# Designing a minibinder against a DUF2507 domain-containing protein

The binder covers a stretch of β-strand surface on its target, together with nearby loops and the edge of a helix. Leucine, valine and isoleucine side chains lie there among glutamates and lysines. The target is a DUF2507 domain-containing protein from Bacillales, and the sequence shown may be a single domain of it.

Target sequence: MEGYKMKTIPTFGYEIIRDHLLPSILGKHEEDVLYWAGKEIARKFPLFSMDELPSFFMEAGWGQLVLEKETKDELHYILLTTEELPLNIVQRCFRLEAGFLAEQKQKQLGYLTECYEEKDNDKHVVKFTLKWDLKEKI

Starting minibinder, 92 residues long: SLRPEDYPSPEAYRKAVNFKNGQPIAQYMATDMADKAGAKSIREFLADPESFAAFRDQLLRGLKSQGLSEAEARELIELLLADPENAAFLAQ

Predicted structure:
Amino acid sequence: MEGYKMKTIPTFGYEIIRDHLLPSILGKHEEDVLYWAGKEIARKFPLFSMDELPSFFMEAGWGQLVLEKETKDELHYILLTTEELPLNIVQRCFRLEAGFLAEQKQKQLGYLTECYEEKDNDKHVVKFTLKWDLKEKI
Amino acid sequence: SLRPEDYPSPEAYRKAVNFKNGQPIAQYMATDMADKAGAKSIREFLADPESFAAFRDQLLRGLKSQGLSEAEARELIELLLADPENAAFLAQ
């Protein structure tokens, strides 16, 4: 990959699938199905460590993922836009990314982990909170 | 976007990418931390030494999460703080 010039597609093509096709097909099930699908993507593309997340997000066209803070049972990330990758914060369902994050952390940690997302339209970011239950081993 | 062939070395390219990616992180964190502290402005928030130290610590963690070593992240913070455009943003 890094020894090759990466192939690209127009951002509009990704937006058609992500912001128009999927919502139209899934309807009221979009949030739950995308959360499950995000976990499935994580199983297909397992990362060695959480340090690989920012690169994966950028390569997937998901945005710039930044660790904000970590506590004993939570991880807090923010998702930023860039000039090259403007995110449709208002329209897009970010349950896909939340599911991916939850599964990646759960696989690496070994405890039941869920991820919640919250849009901050004023600052134009998406916030992700991963939370695990130290009493629920997987 | 930045292209590796436009730089004299892979290290020069890496530093340019890190700077480009770090600027929005620094601006977001300063804004968000100032807001949460109830400050009237980013400048007012950062004028307090304890708040400035907290901002630097937060930024360091964010940059290290991008794959930078601690040394790389500390160097980048100084470059971001010295950059005229970013300095103007933080003085708002």

At the start, the binder's helix 1 lies across target residues Q64, V66, I78, L80, K123 and V125, while its helix 3 makes hydrogen bonds to the backbone of the target strand containing L65, L67 and E68. Each round makes one substitution in the parent, meaning the best design so far, and is judged against it. All structures and binding effects here are predicted by computer rather than measured in a laboratory.

## The face of helix 1

What does D32G, in the binder's helix 1, do to the design?

It is predicted to be strongly damaging. The aspartate rests against target K123 and forms a salt bridge with it, despite lying near the target's acidic E68. With glycine, the binder cannot be placed reliably on the target. Losing the charge and loosening the helix may both contribute. The starting design remains the parent.

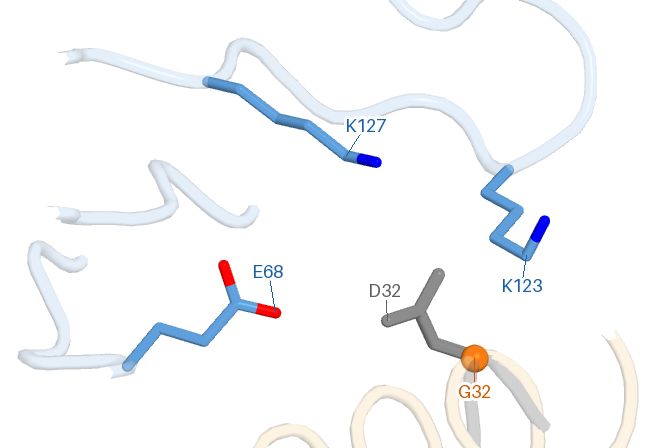
D32G laid onto the parent's pose, with the old side chain in gray, the new residue in orange and target E68, K123 and K127 in blue. Dashes in these pictures mark polar contacts in a single prediction; the text counts only contacts that most of the models share.

How does K20Q, earlier in the same helix, fare?

This substitution is predicted to be tolerated, with no real change. The lysine makes a salt bridge with target E84, whereas the neutral glutamine finds no lasting partner. That bridge apparently adds little, as is common for charge pairs exposed to water. The parent keeps K20.

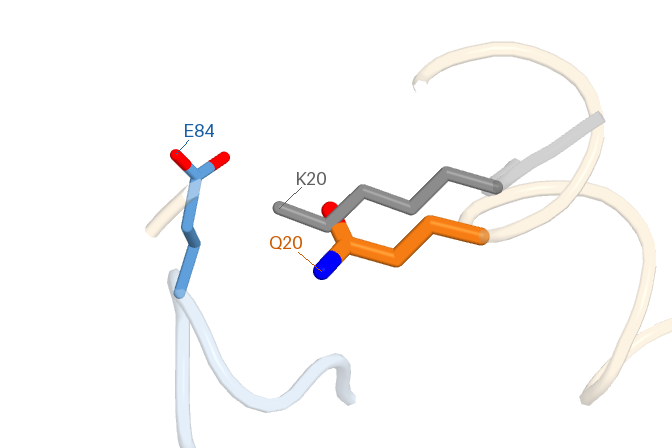
K20Q beside target E84.

What follows from Y28I, in the middle of helix 1?

The prediction is that it is severely damaging. The tyrosine lies against target I78, L80, K123 and V125, a largely nonpolar patch that suits a broad ring. The isoleucine variant has no dependable bound arrangement, perhaps because a shorter, branched side chain cannot cover that patch. Tyrosine stays.

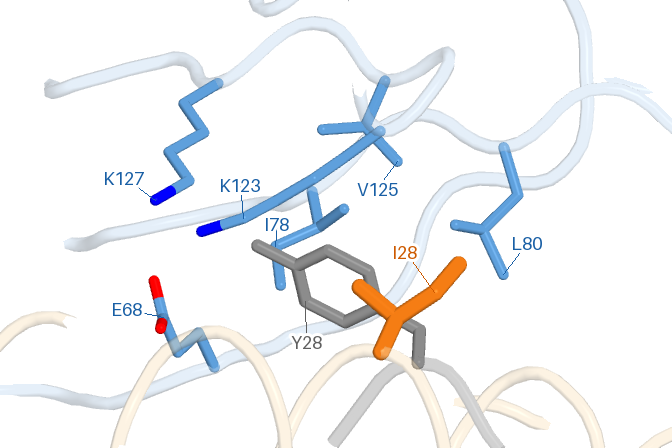
Y28I among target E68, I78, L80, K123, V125 and K127.

What if D32L places a leucine in helix 1?

Leucine is predicted to be strongly damaging. The salt bridge to target K123 disappears, and the new side chain only grazes target E68 and K127. Binder K36 also comes near the like charge of target K69. Since leucine suits helices well, the missing carboxylate is a likelier cause than a weakened helix. The parent is unchanged.

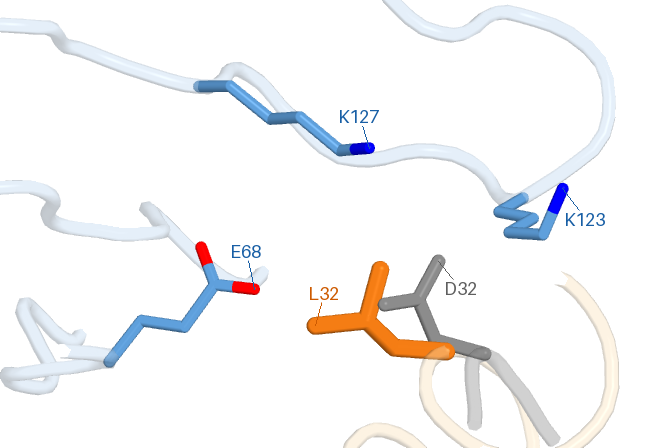
D32L with target E68, K123 and K127.

How does the design respond to N21R in helix 1?

N21R is predicted to be advantageous, and the variant becomes the parent. Asparagine and arginine make the same backbone hydrogen bond to target Q64, so the substituted residue shows no new contact. Elsewhere, binder Q66 gains a hydrogen bond to target Q64, which suggests that the benefit may come from a small adjustment in how the binder sits.

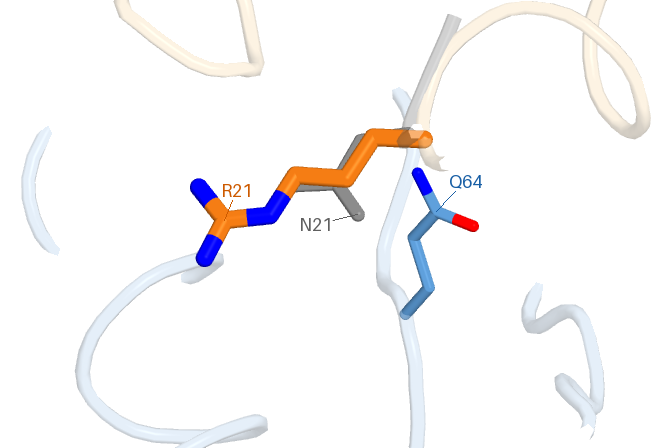
N21R next to target Q64.

What comes of lengthening an acidic side chain with D32E?

The longer acid is predicted to be tolerated, leaving the design about level. In this parent, D32 leans on target K123 and lies near target E68. Glutamate forms salt bridges with target K123 and K127 but approaches the target's acidic D120, while binder K20 gains a bridge to target E83. Preserving the negative charge seems to be what counts, and the added bridges bring no net gain. D32 is retained.

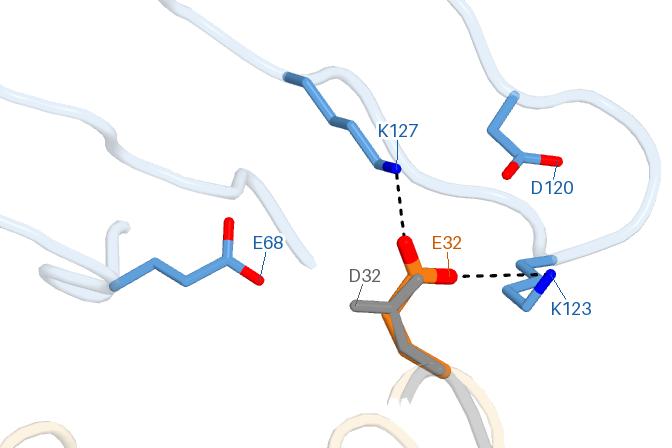
D32E among target E68, D120, K123 and K127.

And what about methionine at that position, D32M?

It is predicted to be damaging. Methionine only brushes target E68 and K123, where aspartate sits against the lysine, and binder Q66 loses its hydrogen bond to target Q64. Binder K36 is no longer near the like charge of target K127, but any relief appears too small to offset the missing acid. The substitution is dropped.

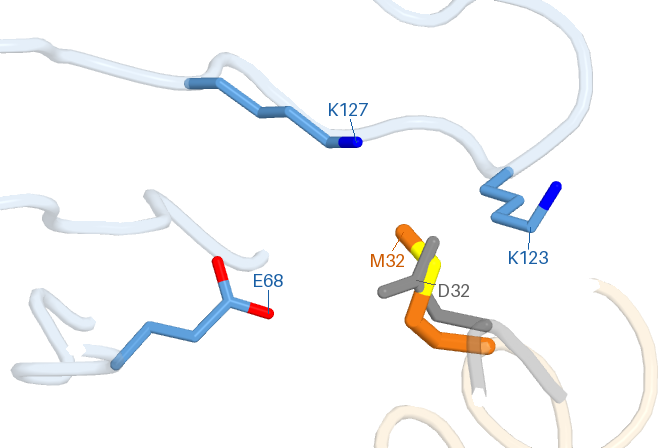
D32M with target E68, K123 and K127.

What happens when P24Y puts an aromatic ring in helix 1?

The change is predicted to be damaging, so proline stays. P24 has only glancing contact with target L80. Tyrosine reaches a target loop, resting on T82 and hydrogen bonding to the backbone of E83, and binder R21 settles against target M58 and Q64. However, binder I25 comes away from target Q64 and L80, and binder Q66 loses its bond to Q64. The ring may win its contacts by displacing more useful ones.

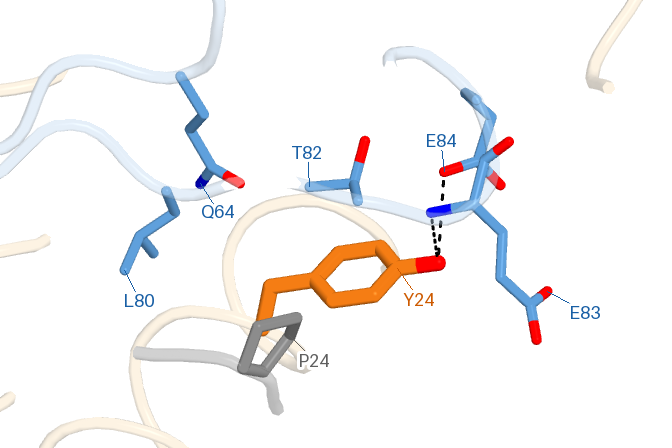
P24Y with target Q64, L80, T82, E83 and E84.

## Helices 3 and 1 around the target strand

What is the effect of G62L in the binder's helix 3?

Adding this side chain is predicted to be damaging. Glycine just skims target V66 and L67, while leucine presses against V66 and E68. Binder S65 then loses its hydrogen bond to the backbone of target L67, and binder I25 leaves target L80. The extra bulk plausibly holds helix 3 away from the strand. The parent keeps glycine.

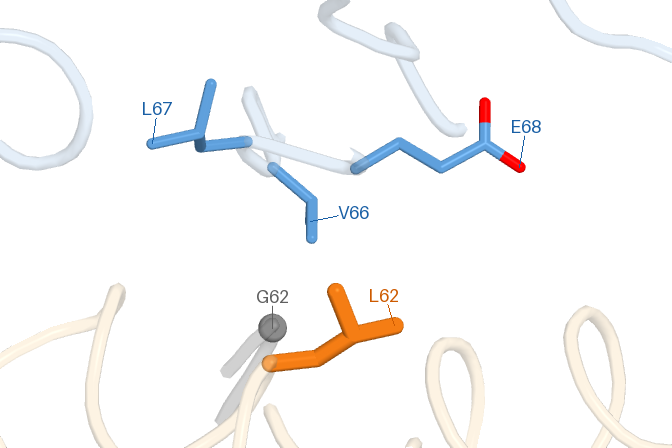
G62L alongside target V66, L67 and E68.

How does A26L, back in helix 1, turn out?

It is predicted to be advantageous and is carried forward. Neither alanine nor leucine stays in touch with the target, so direct contact does not explain the gain. Binder R21 and K36 pick up salt bridges to target E84 and E68 respectively, while binder Q66 loses its bond to target Q64. Leucine might improve packing within the binder and so adjust the lie of the helix.

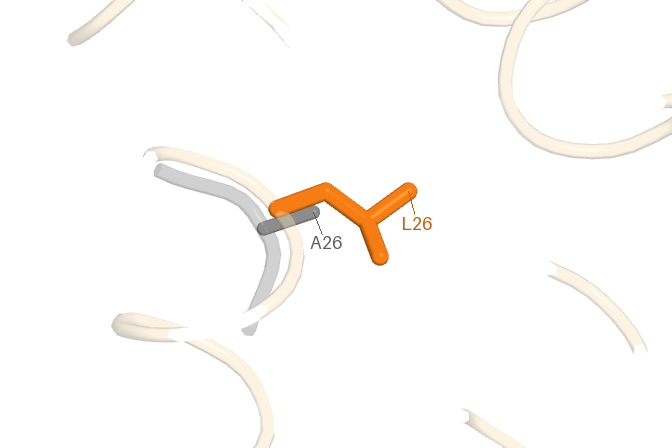
A26L, with no target residue close enough to be drawn.

What does exchanging arginine for leucine in helix 3, R61L, bring?

The exchange is predicted to be advantageous, giving a new parent. Arginine hydrogen bonds to the backbone of target E68, whereas leucine makes only light contact with target L67, E68 and K69. Binder Q66 regains its bond to target Q64. A compact nonpolar side chain may let helix 3 sit better along the strand, outweighing the bond that is given up.

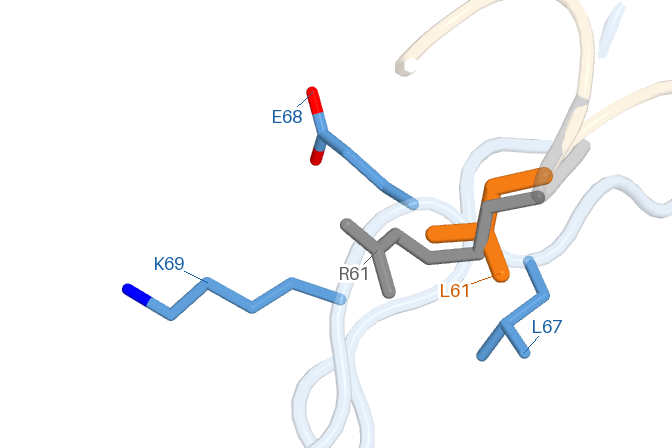
R61L near target L67, E68 and K69.

How does the same exchange fare in helix 1, as R21L?

Here it is predicted to be tolerated, with little difference either way. Leucine preserves the backbone hydrogen bond to target Q64 but lacks arginine's contact with target M58, and binder I25 slips off Q64. Positive charge therefore seems unnecessary at this position. What arginine and leucine share, compared with the original asparagine, is more hydrocarbon. R21 remains in the parent.

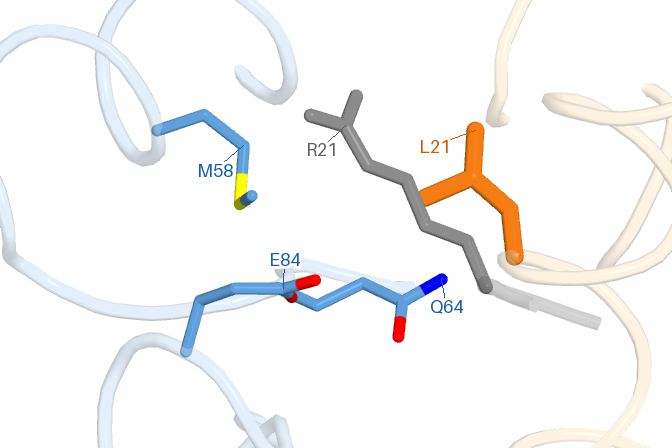
R21L with target M58, Q64 and E84.

## The N-terminal loop and the contact helices

What does S1H do at the binder's N-terminus?

Histidine is predicted to be tolerated, with essentially no effect. Like serine, it makes only a passing contact with target E84. This loop position appears too peripheral for the swap to matter, and serine is kept.

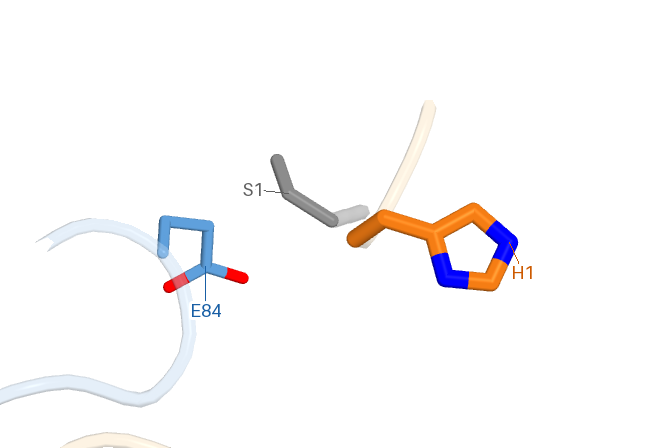
S1H near target E84.

What if Y28M gives helix 1 a flexible nonpolar side chain?

Methionine is predicted to be severely damaging. It still meets target L80, K123 and V125 but misses I78, which tyrosine covers. Binder R21 and I25 also lose their respective contacts with target M58 and Q64. Taken with Y28I, this suggests that the patch needs the breadth or rigidity of the ring, and that nonpolar character alone falls short. Y28 stays.

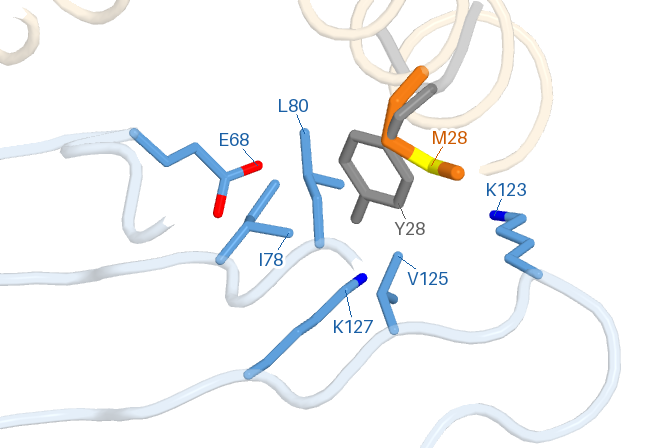
Y28M among target E68, I78, L80, K123, V125 and K127.

What is the result of S65I in helix 3?

The substitution is predicted to be strongly damaging and is not kept. Serine sits against target L67 and hydrogen bonds to its backbone. Isoleucine touches target V66 and L67 but has no hydroxyl to make that bond, and binder Q66 loses its bond to target Q64. The bulkier group probably covers a polar backbone site without offering it a partner.

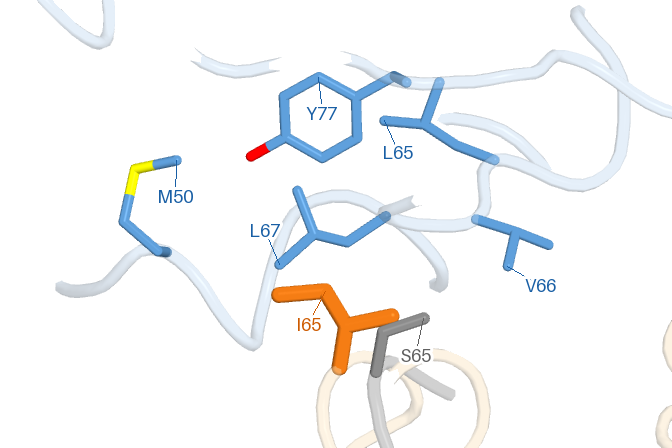
S65I with target M50, L65, V66, L67 and Y77.

How does K20R, a swap of basic residues in helix 1, compare?

Arginine is predicted to be tolerated, on a par with lysine. The parent's K20 pairs with target E83, and arginine pairs with the neighboring E84. As with K20Q, the design seems indifferent to how this position meets the acidic loop. Lysine is retained.

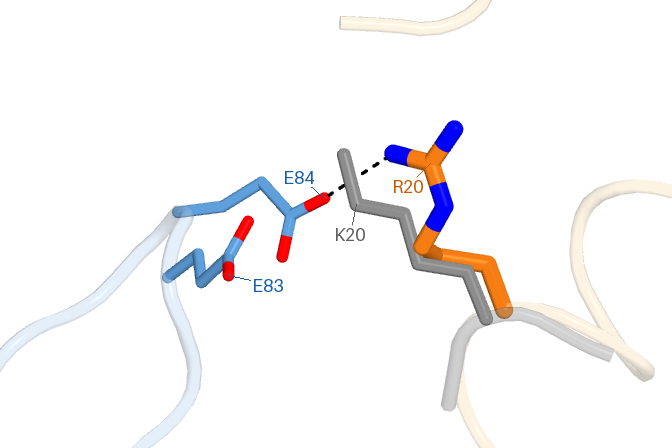
K20R beside target E83 and E84.

What happens when D32K reverses a charge in helix 1?

The reversal is predicted to be severely damaging. Aspartate rests on target K123, near target E68, but the lysine variant yields no trustworthy bound structure. Although a positive charge might seem a good match for E68, it would also face target K123 and K127. The substitutions tried here together suggest that those lysines set the preference. The parent keeps D32.

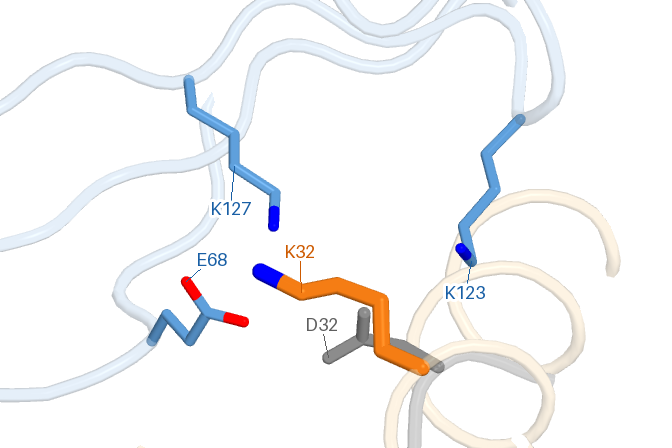
D32K laid onto the parent's pose, with target E68, K123 and K127.

What does a neutral polar residue do in helix 3, with L61Q?

Glutamine is predicted to be damaging, and leucine stays. Leucine's light contacts with target L67, E68 and K69 give way to no persistent contact at all. Leucine thus outdoes both arginine and glutamine, which points to a preference for a nonpolar side chain, though such faint contacts may not be the whole explanation.

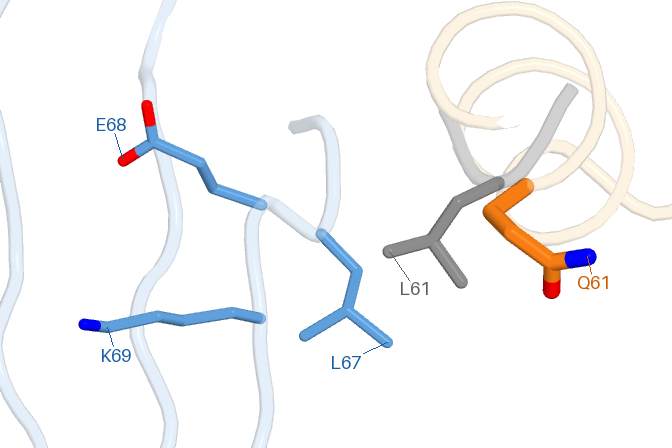
L61Q near target L67, E68 and K69.

## The whole interface

The best design carries N21R, A26L and R61L. Together they are predicted to be highly advantageous relative to the start, and the interface is modelled with confidence.

Final sequence: SLRPEDYPSPEAYRKAVNFKRGQPILQYMATDMADKAGAKSIREFLADPESFAAFRDQLLLGLKSQGLSEAEARELIELLLADPENAAFLAQ

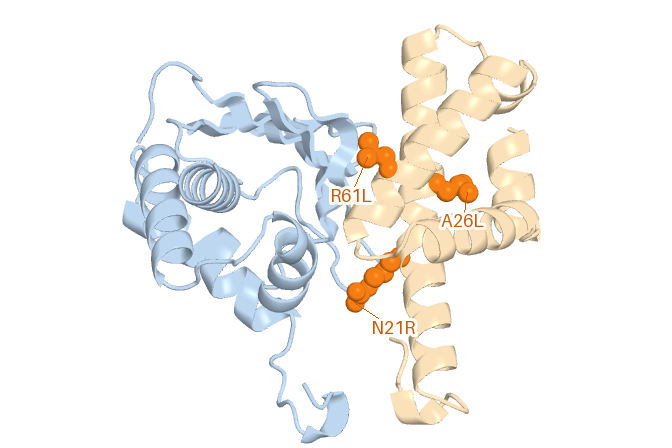
The final complex, with the target in pale blue, the binder in pale orange and the side chains that differ from the start as orange spheres.

What does this target want from a binder?

On helix 1, the predictions favor tyrosine at position 28, spread over target I78, L80, K123 and V125, and an acid at 32, either aspartate or glutamate, near target K123 and K127. On helix 3, they favor a close approach to the target strand, with glycine at 62 and serine at 65 bonding to the backbone of target L67. Binder I25, D35, K36, Q58 and Q66 also make contacts, but no round tests them.

Around that core, the predictions favor arginine or leucine at binder position 21 and leucine at 26 and 61, although the latter two have little or no contact with the target. Binder positions 1 and 20 accept the substitutions tried. The changes to avoid, by these predictions, are replacing the ring at 28 with an aliphatic chain, removing or reversing the charge at 32, putting a polar residue at 61, and adding bulk at 24, 62 or 65, where new contacts come at the expense of existing hydrogen bonds or packing.